Interviewer: The target is an HTH hxlR-type domain-containing protein from Bacillaceae.

Target sequence: MDQKKICPRFEKALKILNHRWNTLLIFQLLDGPQRYSVIKNQLNISSRVLTERLKELETEEIVLRTVIPSTPVVIEYELTEKGYALAPVLKAIEQWSSEWVAITEK

Starting minibinder: SDERRRQQDRYLRRMIRRARRRIALGREYGVDEAEVRAIEEVIREMEAFLADPDADEEDFQRLIRDVMRARRRFGRALHRAMELSFARRRRRRR

Folding the sequences together gives this model.
Amino acid sequence: MDQKKICPRFEKALKILNHRWNTLLIFQLLDGPQRYSVIKNQLNISSRVLTERLKELETEEIVLRTVIPSTPVVIEYELTEKGYALAPVLKAIEQWSSEWVAITEK
Amino acid sequence: SDERRRQQDRYLRRMIRRARRRIALGREYGVDEAEVRAIEEVIREMEAFLADPDADEEDFQRLIRDVMRARRRFGRALHRAMELSFARRRRRRR
């Protein structure tokens, strides 16, 4: 029996979804463009982790960084169309977990 | 200056394109048409700035505040529409 080969594209998608903060960042940005400080405070995430995750999501073209030529300059992050296309996938996982995943109450 | 105005114009043209793509996505999810009309008004404001060679830095800064507000408003409307769409899919499966 041949070893089952996972499609490289699917394997990459799984790596993106497996990162602790990637899904939370995508969920946060469903509400539209947001500044770094707003994202950091809403998620209660360290600057080091947030910067790292945003860079990865930019590289994957899930997040777009925009420099707004205001005075002073403002930087915002938002989902691309590729990023928004992940929303139903993440919602399906959330829905599945609410029905099937047990947690221990204390 | 001419370079500053060119920078502003490039930004606004980019924002108009993004807003239109978000409207299309919003309609896919059934976003409230009142929300579409609201962001279309801001698109018209951006187009008016692009068409006005006499618009100055103060005009641009006022416009940007409106653009930023409108884009966040539409983002929330889109998210609500997606949530409702997901809820309808759950009910149909049950």

Designer: Every structure and outcome here is computed by comparing predicted complexes, and none is measured.

Interviewer: Would R22Y+I64V+R94K make the binder better?

Designer: Probably, yes; it becomes the incumbent. On the binder's first helix, Tyr22 replaces arginine's salt bridge to target Glu78 with a hydrogen bond, still touching target Tyr84 and bonding to the target's Leu79 backbone. Val64 only grazes target Ile68, and Lys94 drops a salt bridge to target Glu99. Tyrosine may suit this partly aromatic site, but no change is isolated.

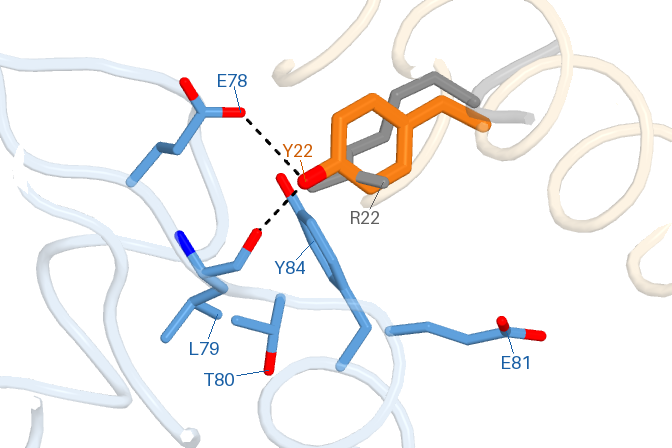
R22Y near target Glu78, Leu79 and Tyr84, with the old side chain gray, the new one orange and target residues blue. The close-ups each come from a single predicted structure, whose polar contacts are dashed; the text goes by what most predictions agree on, which may be fewer bonds.

Interviewer: Does R4L+G75V+F86W push affinity up or down?

Designer: Far down, in the prediction. Leu4 cannot make arginine's hydrogen bond to the target's Pro69 backbone. On the third helix, Val75 reaches target Tyr84, while Trp86 keeps target Pro88 but loses Ala87 and Lys91. The added bulk may unseat that helix.

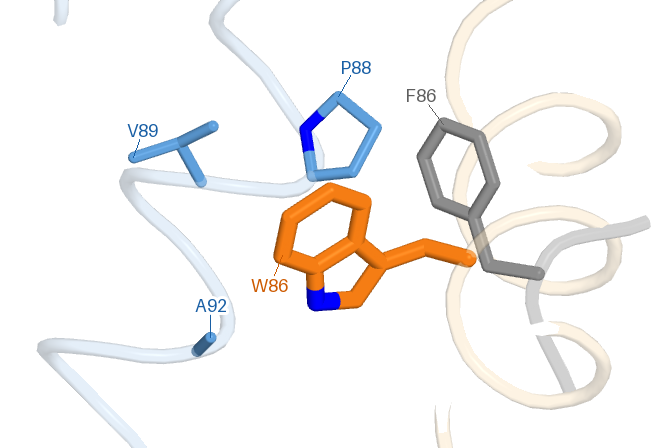
F86W near target Pro88, Val89 and Ala92, with the old binder overlaid on the new pose.

Interviewer: Could Q7L+R21E cost the binder some grip?

Designer: Yes, the modelled grip loosens greatly. Leu7 rests on target Pro69, as glutamine did. Glu21 loses arginine's faint contact with target Glu81, and binder Glu28 now sits near that same acid, so repulsion may contribute.

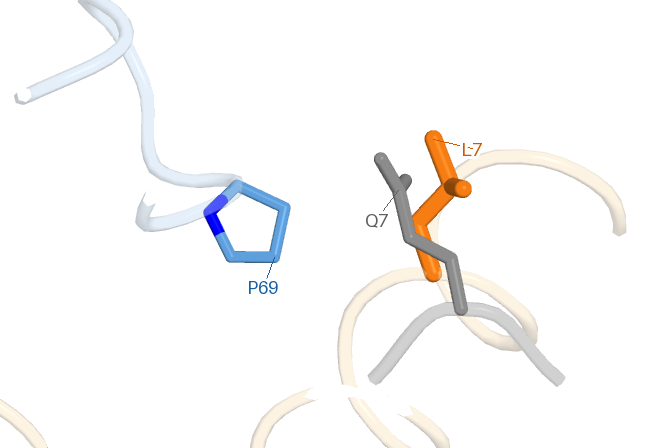
Q7L beside target Pro69.

Interviewer: Should I worry that Y11F+M68Y+H79A might wreck binding?

Designer: No, it should enhance it, and all three carry forward. Phe11 keeps target Ile68 and Pro69 without the hydroxyl. Where methionine touched target Ile68, Tyr68 spreads across target Gln34, Arg35 and Glu76 and hydrogen-bonds to the Arg35 backbone. Ala79 gives up a bond to target Asp31 but nestles against target Leu30 and Tyr84. Tyr68's wider reach is a plausible, unisolated explanation.

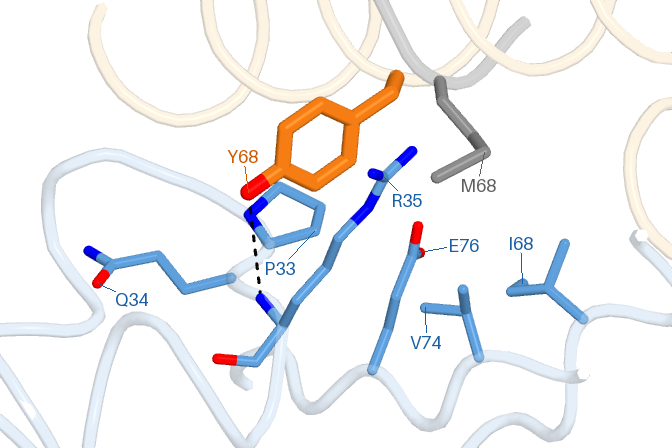
M68Y near target Gln34, Arg35, Ile68 and Glu76.

Interviewer: Would Q61L+R72N+E83Y improve on that?

Designer: Probably not; it looks far worse. Binder Arg72 lay along target Asp31, Pro33 and Gln34, bonding to the Pro33 backbone; the shorter asparagine reaches only target Gly32. Leu61 nearly leaves target Ser70. Tyr83 adds target Pro88 and Ala92, apparently without compensating.

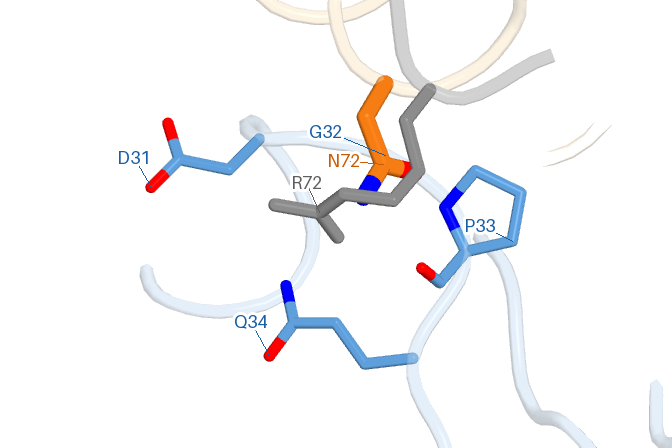
R72N beside the target loop from Asp31 to Gln34.

Interviewer: Which way does R14N+R72Q+R76L move affinity?

Designer: Down, as computed. Gln72 keeps the backbone bond to target Pro33 but loses Asp31 and Gln34, and Leu76 merely brushes target Asp31, where arginine rested. Binder position 14 has no lasting contact either way. Removing two positive charges near an aspartate may be the cost.

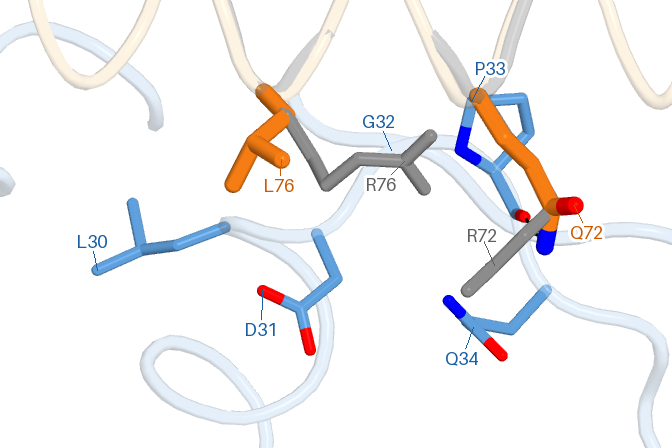
R72Q+R76L near target Asp31, Pro33 and Gln34.

Interviewer: Could M15Q+Y22L+L78V weaken the hold?

Designer: Yes, the predicted hold is far weaker, and the binder's placement is too uncertain to read new contacts. Previously, Tyr22 bonded to the target's Leu79 backbone, both it and Leu78 leaned on target Tyr84, and Met15 skimmed target Thr66. Shrinking two partners of that ring could undermine the patch.

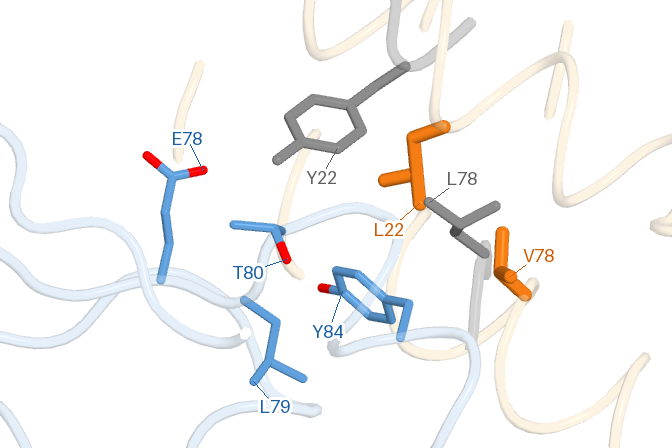
Y22L+L78V near target Glu78, Leu79 and Tyr84.

Interviewer: I'm worried R18Y+E57D might damage binding. Should I be?

Designer: Yes, binding is predicted to worsen sharply. Binder Arg18 does three jobs on the target's strands: packing against Leu64, hydrogen-bonding to Thr66 and pairing with Glu78. Tyrosine keeps only the packing. The shorter Asp57 also loses glutamate's hydrogen bond to target Thr71.

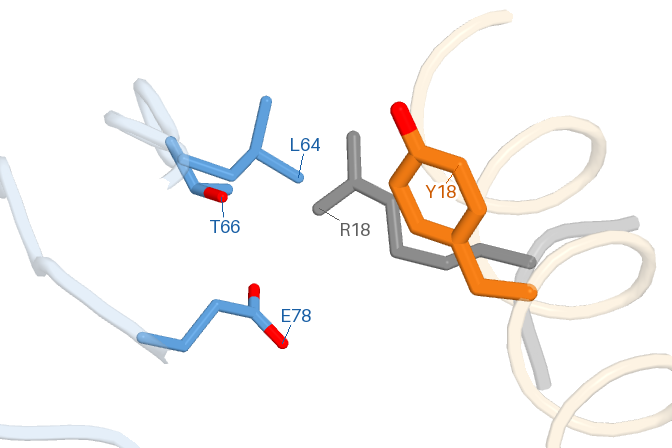
R18Y near target Leu64, Thr66 and Glu78.

Interviewer: Would R18S+E57N make a better binder?

Designer: Probably not; it looks much worse than the incumbent. Ser18 loses all three of arginine's contacts, and Asn57 scarcely reaches target Thr71. Polarity without length seems insufficient, though the two losses cannot be separated.

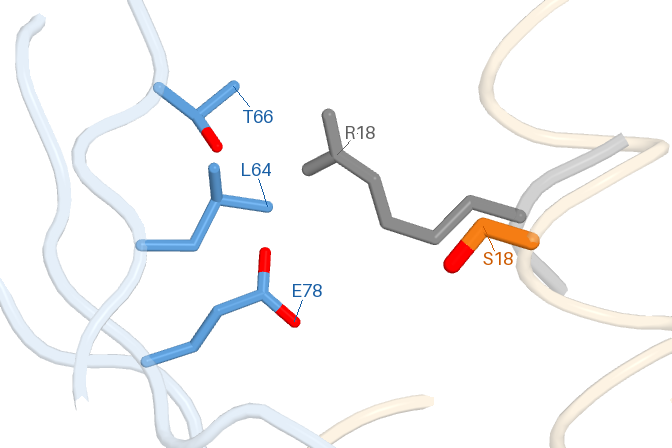
R18S near target Leu64, Thr66 and Glu78.

Interviewer: Is affinity up or down with L25H+G75F+R76A?

Designer: Predicted to be far down. His25 adds a hydrogen bond to target Glu81 and Phe75 meets target Tyr84, but Ala76 leaves target Asp31. Binder Arg18 also loses target Leu64 and Thr66. A ring in place of glycine may wedge the surfaces apart.

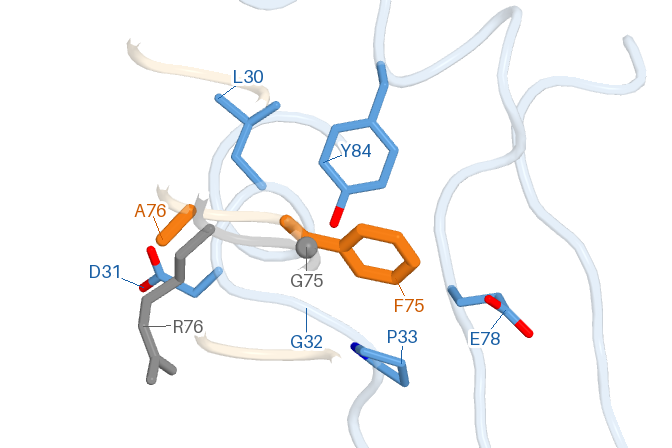
G75F+R76A near target Leu30, Asp31 and Tyr84.

Interviewer: Could Y68V+R72M+F86W loosen the grip?

Designer: Yes, substantially, in the model. Val68 loses target Gln34 and Arg35 and hardly meets Glu76. Met72 covers target Gly32 and Pro33, but lacks arginine's hydrogen bond. Trp86 adds target Val89. Both backbone bonds in this area of the target disappear, which may outweigh the extra packing.

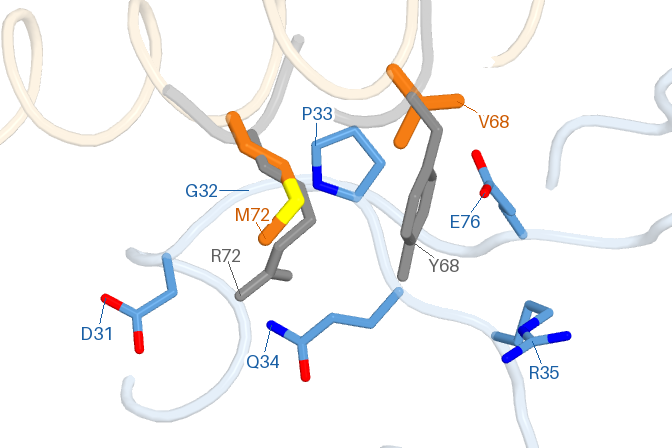
R72M+Y68V near target Pro33, Gln34, Arg35 and Glu76.

Interviewer: Is F11V+L78E+E83M a reason to worry?

Designer: Yes, predicted binding declines. Val11 retains target Pro69 but loses Ile68, which the phenyl ring covered. Glu78 on the binder still touches target Tyr84, though a charge probably suits that ring less than leucine does. Met83 stays against target Lys91.

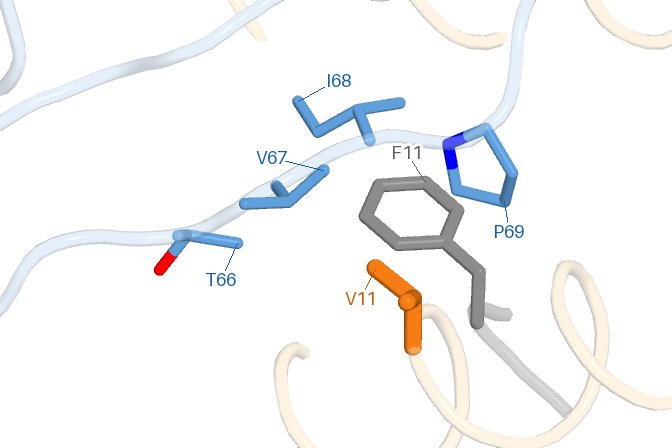
F11V near target Ile68 and Pro69.

Interviewer: Would R18Q+Y29L+R71P be an improvement?

Designer: Probably not; it looks far worse. Binder Arg71 touched target Pro33 and formed salt bridges with target Glu76 and Glu78. Proline does neither and may distort the helix. Gln18 only grazes target Glu78, leaving that acid without either arginine, while Leu29 loses a marginal contact with target Glu81.

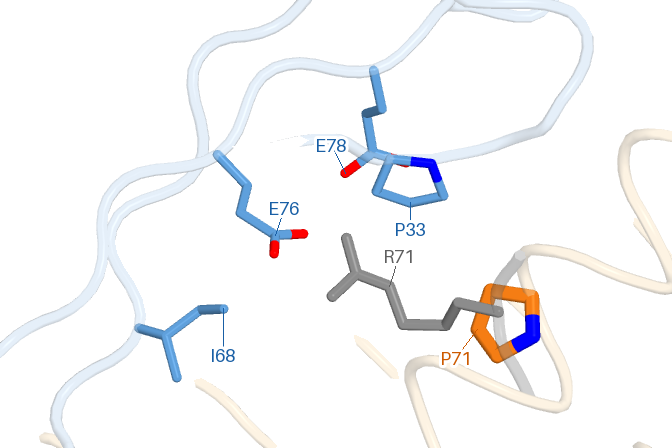
R71P near target Pro33, Glu76 and Glu78.

Interviewer: Where does F11M+Y22F+A79G take affinity?

Designer: Down, by prediction. Met11 preserves contact with target Ile68 and Pro69. Phe22 lies against target Thr80, Glu81 and Tyr84, but has no hydroxyl for the target's Leu79 backbone. Gly79 loses target Leu30 and Tyr84, and glycine tends to destabilize helices. Either loss could matter.

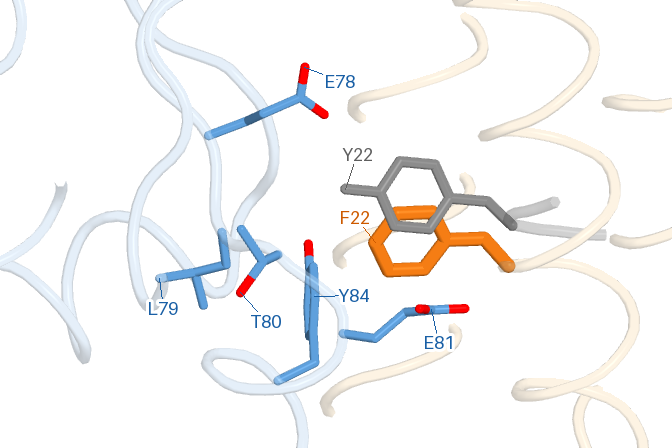
Y22F near target Leu79, Thr80, Glu81 and Tyr84.

Interviewer: Could R18N+L78Q+A79L cost some grip?

Designer: Yes, the expected loss is large. Asn18 makes none of arginine's contacts. Gln78 nearly loses target Tyr84, and the binder's Leu79 keeps target Leu30 but, unlike alanine, misses Tyr84. Two separate patches seem to suffer together.

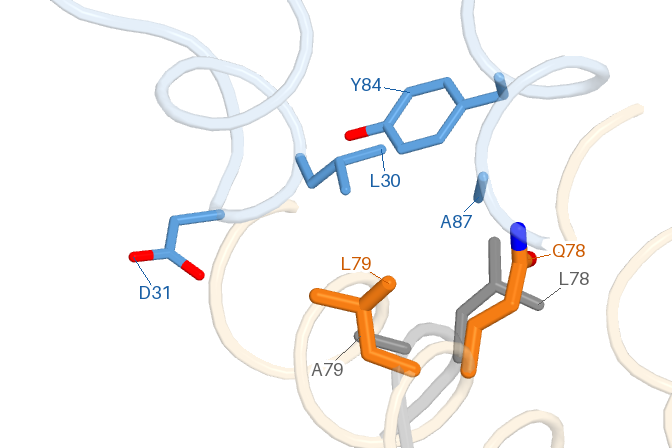
A79L+L78Q near target Leu30 and Tyr84, with the old binder overlaid on the new pose.

Interviewer: Should I fear for binding with R4L+R62A+Y68L?

Designer: Yes, it is predicted to worsen. Leu4 touches target Pro69 but forfeits hydrogen bonds to its backbone and to target Thr71. Leu68 retains only target Glu76, and binder position 62 stays out of contact. Hydrophobic packing apparently substitutes poorly for those polar contacts.

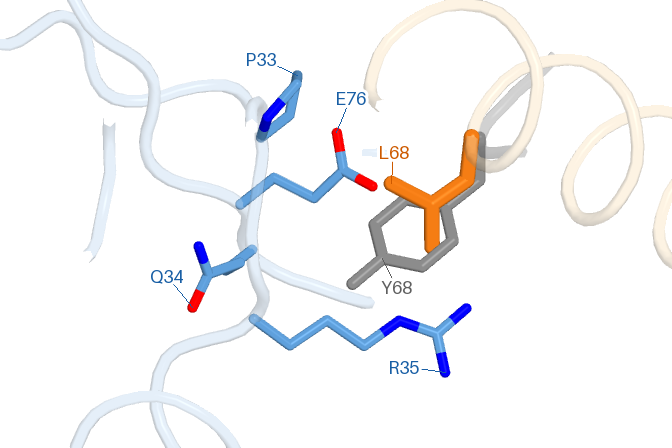
Y68L near target Gln34, Arg35 and Glu76.

Interviewer: Would F60Y+R72I make the binder better?

Designer: Probably not; it looks far worse. Tyr60 keeps target Pro69 and adds a bond to its backbone, but Ile72 only skims the target's Asp31 to Pro33 stretch. Every design replacing binder Arg72 has fallen back, suggesting that its length and polar tip both count.

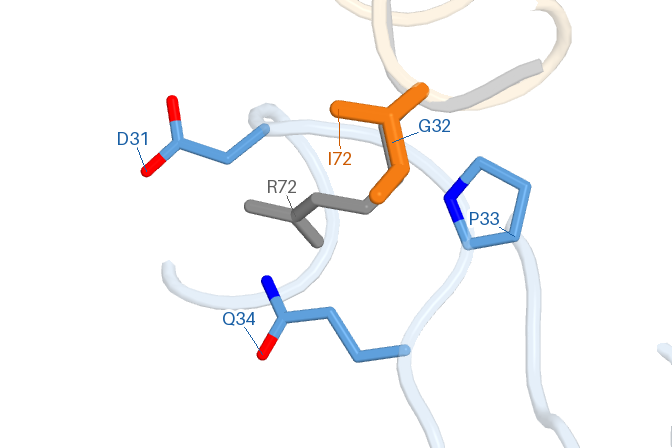
R72I beside target Asp31, Gly32 and Pro33.

Interviewer: Does R65D+E83V raise or lower affinity?

Designer: It raises predicted affinity, giving a new incumbent. Binder Arg65 had no stable partner, whereas Asp65 forms a salt bridge with target Arg35, turning like charges into opposite ones. Val83 keeps target Lys91 and adds Ala87, a natural neighbor for a small hydrophobic group. Either or both may help.

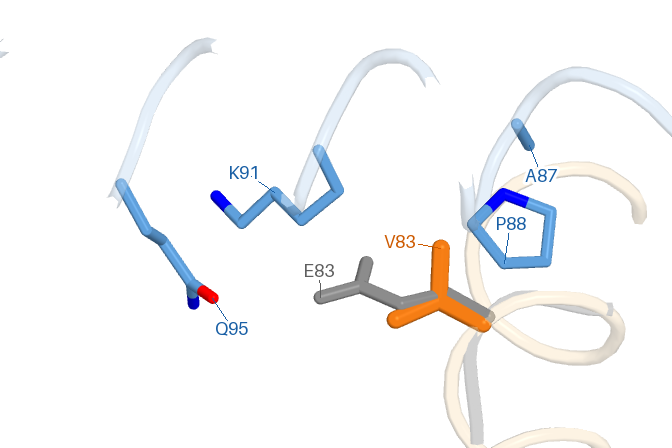
E83V near target Ala87 and Lys91.

Interviewer: Could R18N+R76E weaken the grip?

Designer: Yes, the computed grip loosens greatly. Asn18 again loses target Leu64, Thr66 and Glu78. The binder's new Glu76 puts a negative charge beside target Asp31, probably repelling it, and binder Tyr68 loses its backbone bond to target Arg35.

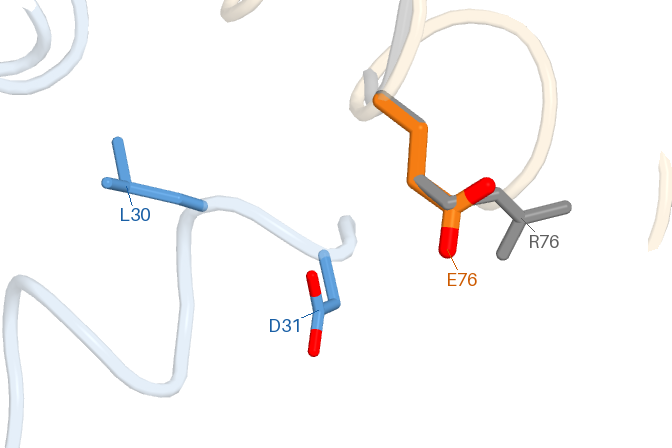
R76E near target Leu30 and Asp31.

Interviewer: Which design comes out best?

Designer: The one carrying Y11F+R22Y+I64V+R65D+M68Y+H79A+E83V+R94K. It is predicted to bind far better than the start, with a confidently modelled interface.

Final sequence: SDERRRQQDRFLRRMIRRARRYIALGREYGVDEAEVRAIEEVIREMEAFLADPDADEEDFQRLVDDVYRARRRFGRALARAMVLSFARRRRRRK

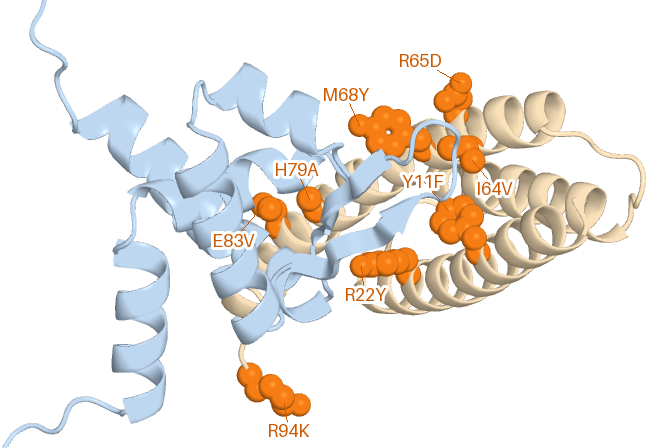
The final complex, with the target pale blue, the binder pale orange and side chains that differ from the start as orange spheres.

Interviewer: What does this target want from a binder?

Designer: The predictions favor long, positive side chains facing its acids: binder Arg18 and Arg71 at target Glu78 and Glu76, and binder Arg72 and Arg76 along the target's Asp31 to Pro33 stretch. Target Arg35 suits an acid at binder position 65.

They also favor tyrosines at binder positions 22 and 68, which combine packing with bonds to the target's backbone. Binder Phe11 covers target Ile68 and Pro69, with binder Arg4 and Glu57 supplying hydrogen bonds nearby. Modest hydrophobic residues, the binder's Leu78, Ala79 and Val83, fit the target helix carrying Tyr84 and Ala87.

They disfavor replacing the contacting arginines, removing those tyrosines, adding bulk at binder positions 75 or 86, putting proline in the third helix, and placing acids near target Asp31 or Glu81. Because changes always came in groups, each preference remains an inference.